The starting design is a 125-residue nanobody that lays its CDR3 loop along a strand and a helix of its target, the putative regulatory protein Dvul_2085 from Nitratidesulfovibrio vulgaris. All structures and binding effects described here are computed predictions, not laboratory measurements.

Target sequence: MTMQGNKLVNLGFGNFVVASRVVSIVDPDSSPMRRLREDARDQGRLIDVTQGRKTRSIIITDSNHVILSAIQTETMGQRFTQEDED

Starting design: EVQLVESGGGLVQPGGSLRLSCAASGFTFSSSWMSWVRQAPGKGLEWIGRIDPDSKTDYNPSLKSLVTISRDNSKNTLYLQMNSLRAEDTATYYCAKLYEYLSKLLPHLQAIKYWGQGTTVTVSS

Predicted structure:
């Protein structure tokens, strides 16, 4: 079985995403992002991992899932720059 | 205050061409990393491409033959030229300013800081 993606990125509260499946990280306060998350919710593609805290970043996957995280966008992006050491 | 205002959308026939513009203000445009993204009705966000301060471009491979991104730093304006348009190109098109630091480190991840309100392109006979 061939797995695509390799690195897990922490989204907070014990939630992870496969780094290679992420297309973009977006600041949540733009009006296009409000539309995008509403569409995702209506279609069952919204994943909320904020645990009720303020959404501080939005992660968009190659499967068109929209993930809401309480981690700030710059901090989230820096987690993608960290390489696994083996 | 950062502002990005897209324009140039409208109705176009299949096979046609359209040039979109994005007027930028509130930051030093000539040193910015900029991107175009789009969202078709009922679909997720699709990255089109990006352009760095030296006008070096990188495109979504599935769209590369159809689009050209350019910039005019003297007018603080970003452009998207689209050719051979088809119905599936119907979408709202957004101009985006990227995080500079993350864009240098992660060329394949679109870390978007500011967006415009979008301009709608409809491709229909």

Numbering runs sequentially along each chain, without an antibody scheme. Binder Q110 and I112 form backbone hydrogen bonds with target V23, I25 and D27, much as neighbouring strands do in a sheet. Binder L109 sits among target V22, S24, I25 and F80, while binder Y99, L102, L105 and L106 line the target helix from T73 to T81.

The framework also takes part. Its L45 meets target I60, its Y94 and W115 gather around target P32, and its Q39, G42 and Q117 supply hydrogen bonds. Each trial modifies the best design so far, called the parent, and is compared with it.

Q: What happens when the binder takes the replacements Q110I and A111I?

A: The modelled interaction gets slightly stronger, and this design becomes the parent. Binder A111 only grazes target I25, whereas I111 rests against it. Binder I110 keeps the backbone pairing with target V23 and I25 and adds a backbone hydrogen bond to S24, although binder G42 loses its bond to target Q43. Extra nonpolar contact may help, but the two replacements cannot be judged separately.

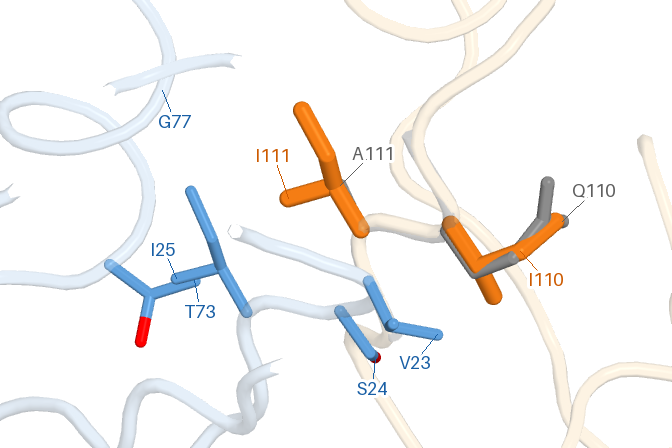
Q110I and A111I near target V23, S24 and I25, with old side chains gray, new ones orange and target residues blue. These views use one predicted model apiece and draw its polar contacts as dashes; only those that persist from model to model count as bonds in the text.

Q: How does I111V fare on this parent?

A: It ranks slightly lower, so I111 stays. Valine, one carbon smaller, still contacts target I25. Hydrogen bonds shift elsewhere: the framework gains bonds to target R35 and Q43, while binder Y99 and I110 lose theirs to target D27 and S24. The small cost may come from that exchange as much as from the shorter side chain.

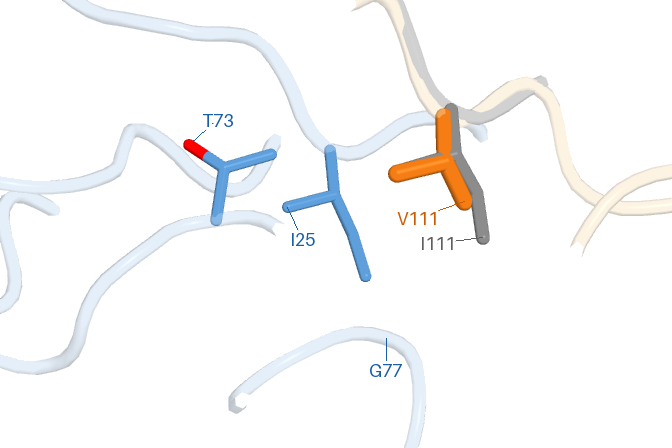
I111V with target I25, T73 and G77.

Q: What does I112F do?

A: Predicted affinity is far lower, and the parent stands. Binder I112 pairs its backbone with target I25 and D27 and leans against V26. The variant cannot be placed reliably, so its contacts are unknown. A plausible inference is that compact, strand-favouring isoleucine fits here and a bulky ring disturbs the pairing.

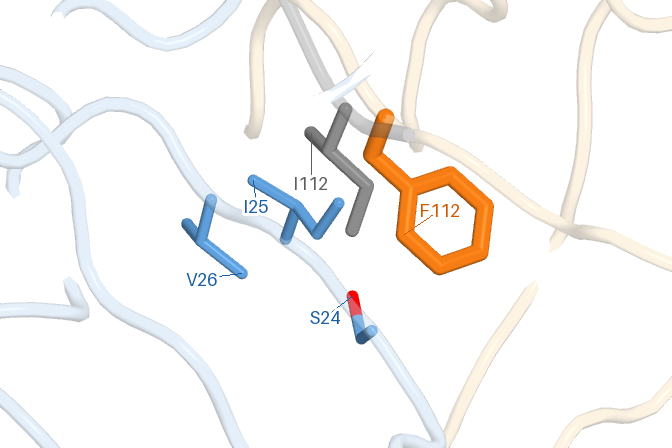
I112F beside target S24, I25 and V26.

Q: What comes of combining S103R, L106F and I110L?

A: The result is inferior by the score and is set aside. In the parent, S103 has no lasting target contact, L106 lies against target F80 and T81, and I110 pairs with the target strand. The replacements add a charge, add a ring and move a side-chain branch. With no dependable model of the complex, the loss cannot be assigned to any one of them.

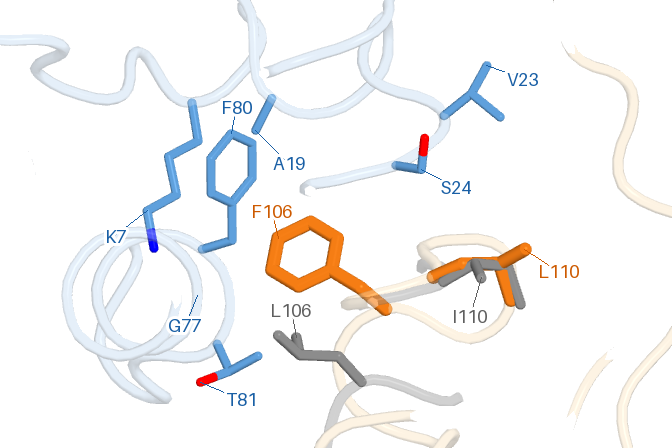
L106F and I110L with target residues including V23, S24, F80 and T81.

Q: And if I110L comes with Y99H?

A: The modelled interaction gets weaker, leaving the parent unchanged. Binder Y99 lies along target T73 and E74 and hydrogen-bonds to D27, while binder I110 holds the strand through its backbone. The shorter histidine may be unable to span the tyrosine's contacts, but the variant's position is uncertain and I110L could share the cost.

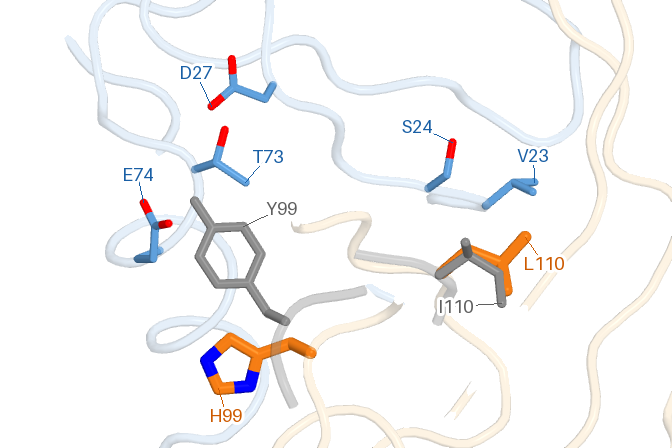
I110L and Y99H near target V23, S24, D27, T73 and E74.

Q: How does the binder respond to Y99L, L102R and L106V?

A: It ranks about level with the parent, which is retained. Binder L99 keeps contact with target E74 but lacks the tyrosine's bond to D27. Binder R102 trades the leucine's packing along the helix for a backbone hydrogen bond to target T81, and binder V106 touches target A19 and F80 in place of F80 and T81. New bonds from binder Y101 to the helix backbone may offset the lost packing.

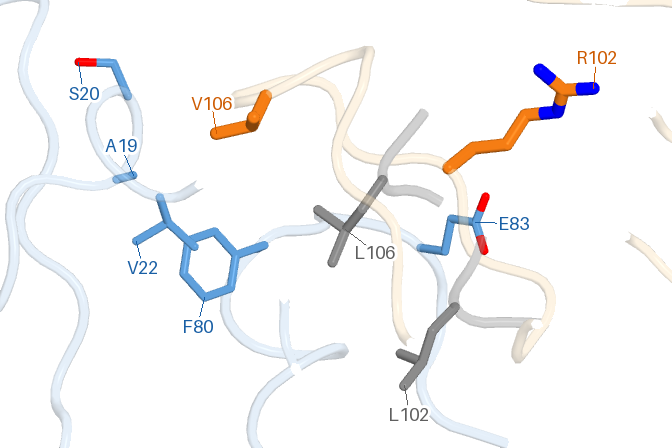
L106V and L102R near target A19, V22 and F80, with the old binder laid onto the new pose.

Q: Where do K104Y, L106F and I110L leave the design?

A: It ranks far lower, and none of the three is kept. The parent's K104 makes no steady contact, whereas its L106 and I110 engage the target's helix and strand respectively. Two new aromatic rings might be hard for this loop to accommodate, but no trustworthy arrangement emerges to show it.

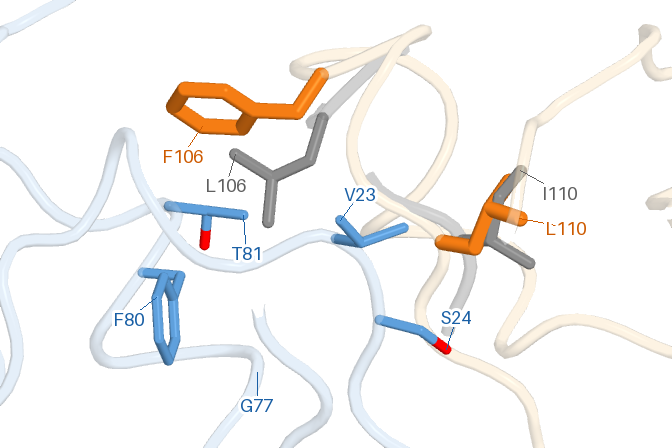
I110L and L106F with target V23, S24, G77, F80 and T81.

Q: What is the effect of E100D, I110L and I111V together?

A: Predicted affinity is far higher, and all three pass into the new parent. Binder L110 preserves the pairing with target V23 and I25, and touches S24 where I110 has a hydrogen bond. Binder V111 still meets target I25, and neither acidic residue at binder position 100 holds a steady contact. These modest differences do not explain so large a gain. Since I111V alone ranks slightly lower, the accompanying replacements appear to matter.

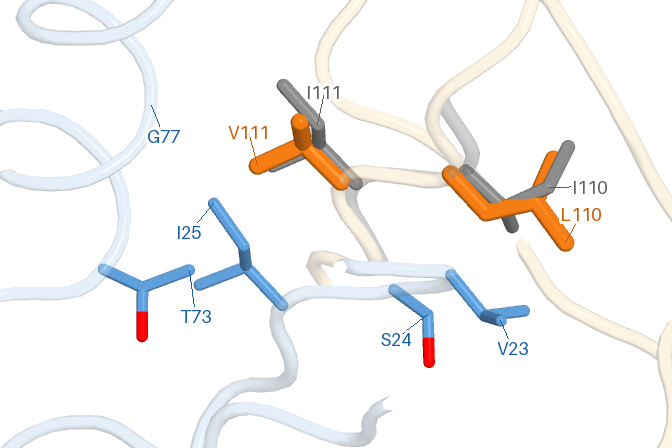
I110L and I111V beside target V23, S24 and I25.

Q: What does L106F do by itself?

A: The modelled interaction gets much weaker, so leucine stays. Binder L106 nestles against target F80 and T81, while the phenylalanine variant has no well-defined placement. This trial isolates the replacement, and suggests that a broad, rigid ring cannot use the space leucine occupies, even though both are hydrophobic.

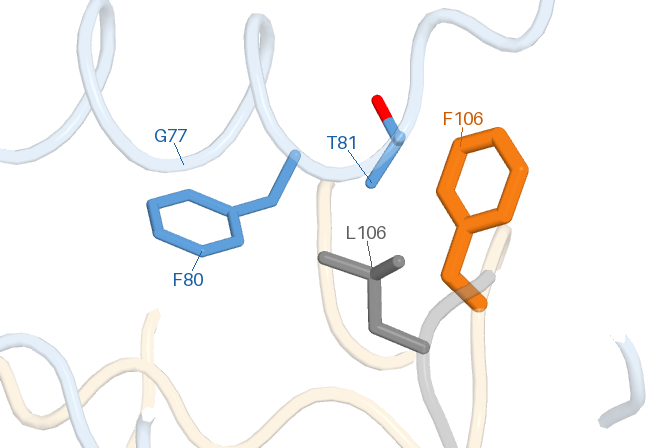
L106F next to target G77, F80 and T81.

Q: What if K104Y accompanies L106F?

A: The pair is far inferior to the parent by the score and is dropped. Binder K104 has no regular partner on the target, and the variant is too uncertainly positioned to show whether tyrosine finds one. K104Y evidently does not make up for replacing the leucine that meets target F80 and T81.

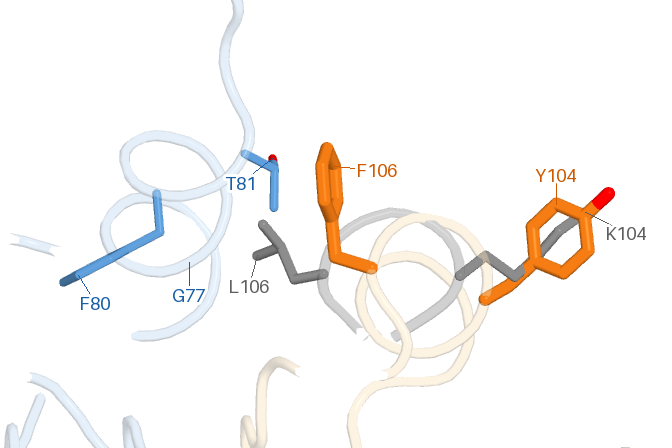
L106F and K104Y with target G77, F80 and T81.

Q: How does L110Q, which restores the starting residue, turn out?

A: Predicted affinity is higher, making this the parent, with D100 and V111 retained. Binder Q110 gives up the leucine's contact with target S24 but keeps the backbone bonds to V23 and I25. No new contact accounts for the gain. Perhaps a position that works mainly through its backbone is comfortable with a polar side chain in this version of the loop.

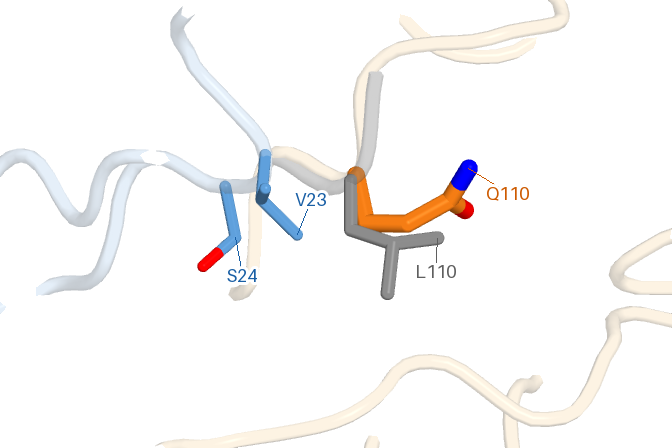
L110Q alongside target V23 and S24.

Q: What follows from S103R with L106F?

A: This design ranks far lower and is not carried forward. Binder R103 only brushes target T81, adding little over serine. Binder F106 keeps target F80 but leaves T81 for A19 and Q82. Meanwhile binder Y99 and L102 lose their packing against target E74, and binder L109 loses target V23, suggesting that the loop shifts at the expense of existing contacts.

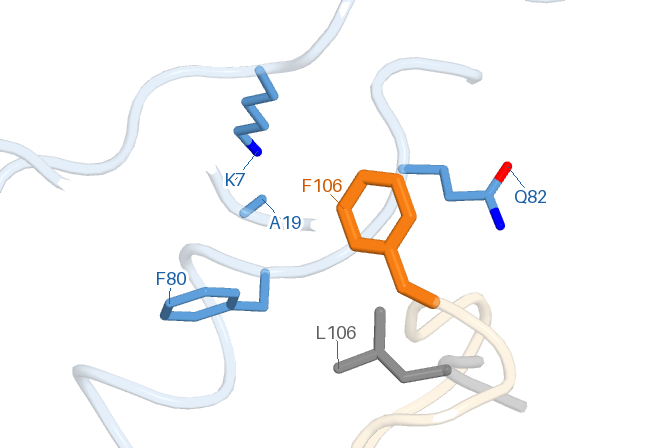
L106F near target K7, A19, F80 and Q82, with the old binder overlaid on the new pose.

Q: How do H108F and I112W affect the design?

A: The modelled interaction gets far weaker, and the parent remains. Its H108 scarcely reaches target V23, while its I112 pairs with the strand and contacts target V26. No reliable structure results for the variant. The outcome agrees with I112F in suggesting little room for a ring at binder position 112, though H108F may contribute.

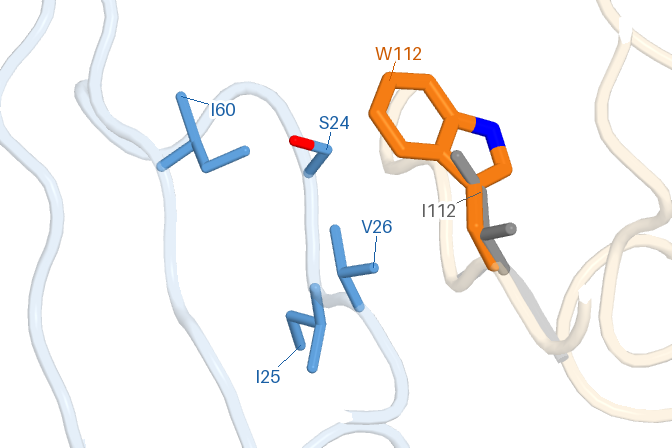
I112W with target S24, I25, V26 and I60.

Q: What happens with L109H?

A: Predicted affinity is essentially unchanged, and the parent keeps L109. That leucine touches target V22, V23, S24, I25 and F80. Histidine retains V22 and F80 and hydrogen-bonds to the backbone of target A19, while binder P107 and H108 gain contact with target D86. These additions may balance the reduced hydrophobic packing.

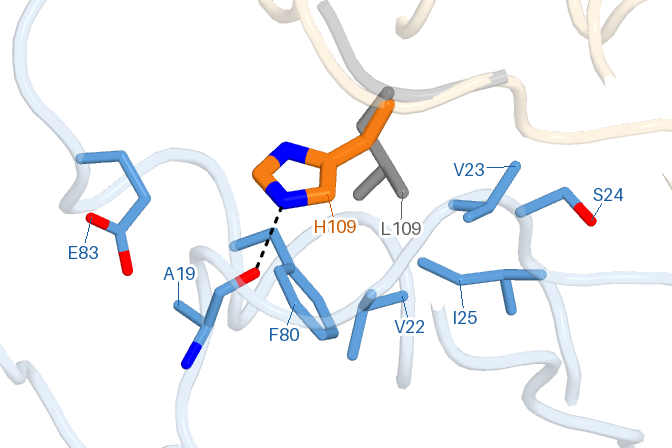
L109H among target residues including A19, V22, I25 and F80.

Q: What results from S103R, K104Y and L106F all at once?

A: The design is slightly inferior by the score, so the parent holds. Two previously unengaged binder positions now reach the target: R103 bonds to the backbone of target Q82 and E83 and forms a salt bridge with D84, and Y104 covers target F80 and T81. Binder F106 moves over to target Q4, A19 and S20. The new contacts may nearly repay the apparent costs, as binder L102 leaves its usual helix partners and binder D100 approaches the like charge of target E74.

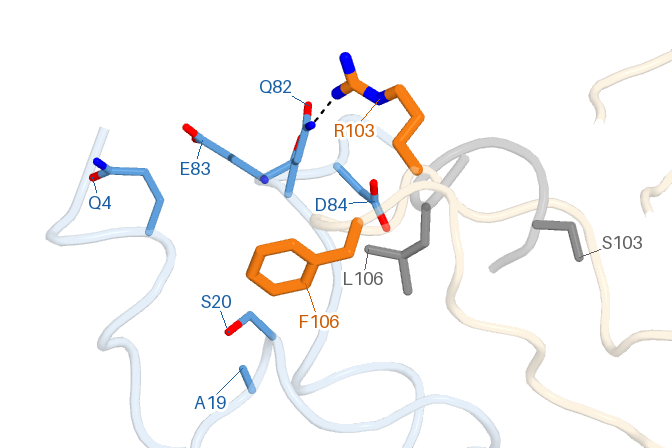
L106F and S103R near target Q4, A19, Q82 and D84, with the old binder laid onto the new pose.

Q: How does the pair Q110V and V111Y perform?

A: It ranks far below the parent and is discarded. Binder Q110 pairs with target V23 and I25, and binder V111 sits against I25. Alanine, valine and isoleucine all allow that pairing from position 111, so tyrosine may be too large. However, the variant's binding mode is unresolved, and neither replacement is tested alone.

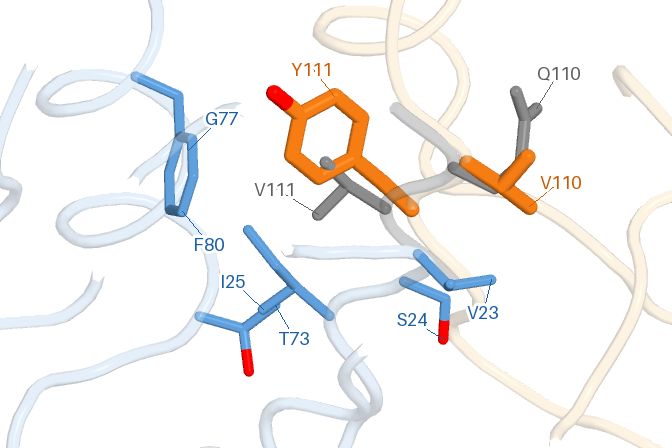
Q110V and V111Y with target residues including V23, I25, T73 and G77.

Q: What do Y99R and L102Q bring?

A: Predicted affinity is much lower, and neither is adopted. Binder R99 keeps contact with target T73 and forms a salt bridge with E74, but loses the tyrosine's bond to D27. Binder Q102 holds none of the leucine's contacts with target E74, G77 and Q78. Binder L106 also leaves the helix, and binder I112 loses its backbone bond to target D27. The salt bridge and some new framework contacts seem a poor exchange for this loosening.

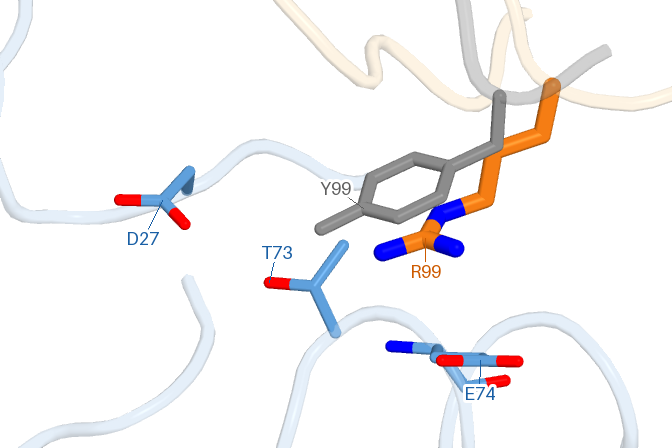
Y99R beside target D27, T73 and E74.

Q: What is the outcome of S103R, L106F and Q110L?

A: The modelled interaction gets far weaker, and the parent is kept. Binder R103, unlike the serine, spreads along target E74, G77, Q78 and T81, while binder L102 loses its hold on that stretch. Binder F106 keeps target F80 but swaps T81 for Q4 and A19, and binder L110 maintains the strand pairing. Arginine appears to displace existing packing, although no replacement can be singled out.

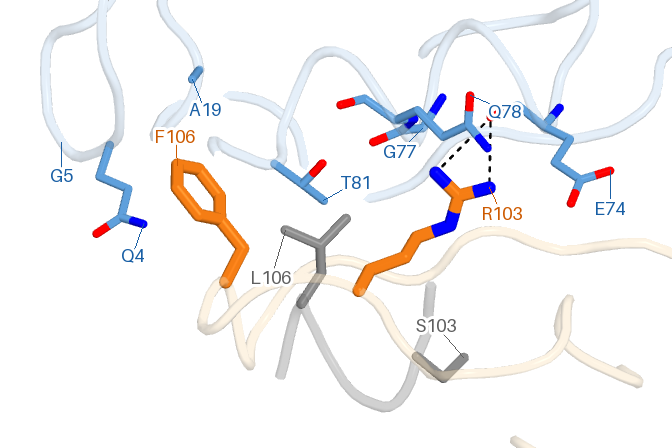
L106F and S103R near target A19, E74, G77, Q78 and T81, with the old binder overlaid on the new pose.

Q: Which design ranks highest overall?

A: The design from the L110Q trial does. It differs from the start only by E100D and A111V, yet its predicted affinity is far higher, a gain the contacts do little to explain. Its interface is modelled with moderate confidence.

Final design: EVQLVESGGGLVQPGGSLRLSCAASGFTFSSSWMSWVRQAPGKGLEWIGRIDPDSKTDYNPSLKSLVTISRDNSKNTLYLQMNSLRAEDTATYYCAKLYDYLSKLLPHLQVIKYWGQGTTVTVSS

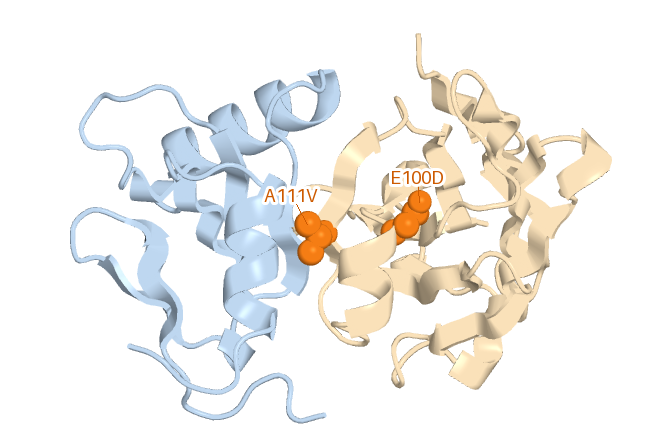
The whole final complex, with the target pale blue, the binder pale orange and side chains that differ from the start as orange spheres.

Q: What does this target want from a binder?

A: The predictions favour a CDR3 whose positions 110 and 112 pair by backbone with target V23, I25 and D27. The preferred combination is glutamine at 110, a compact hydrophobic residue at 111 and isoleucine at 112, with aspartate at 100, whose own contribution is never isolated. Against the target helix they favour binder Y99, which also bonds to target D27, and leucines at 102, 105 and 106. Binder L109 bridges strand and helix, with histidine about equal there. Framework L45, Y94, W115 and Q117 complete the interface but are never varied.

The predictions argue against aromatic rings at binder positions 106 and 112 and, less certainly, at 111. They also give no reason to trade the loop's close packing for arginine contacts, since no design with an added arginine ranks above its parent, even when it gains a salt bridge.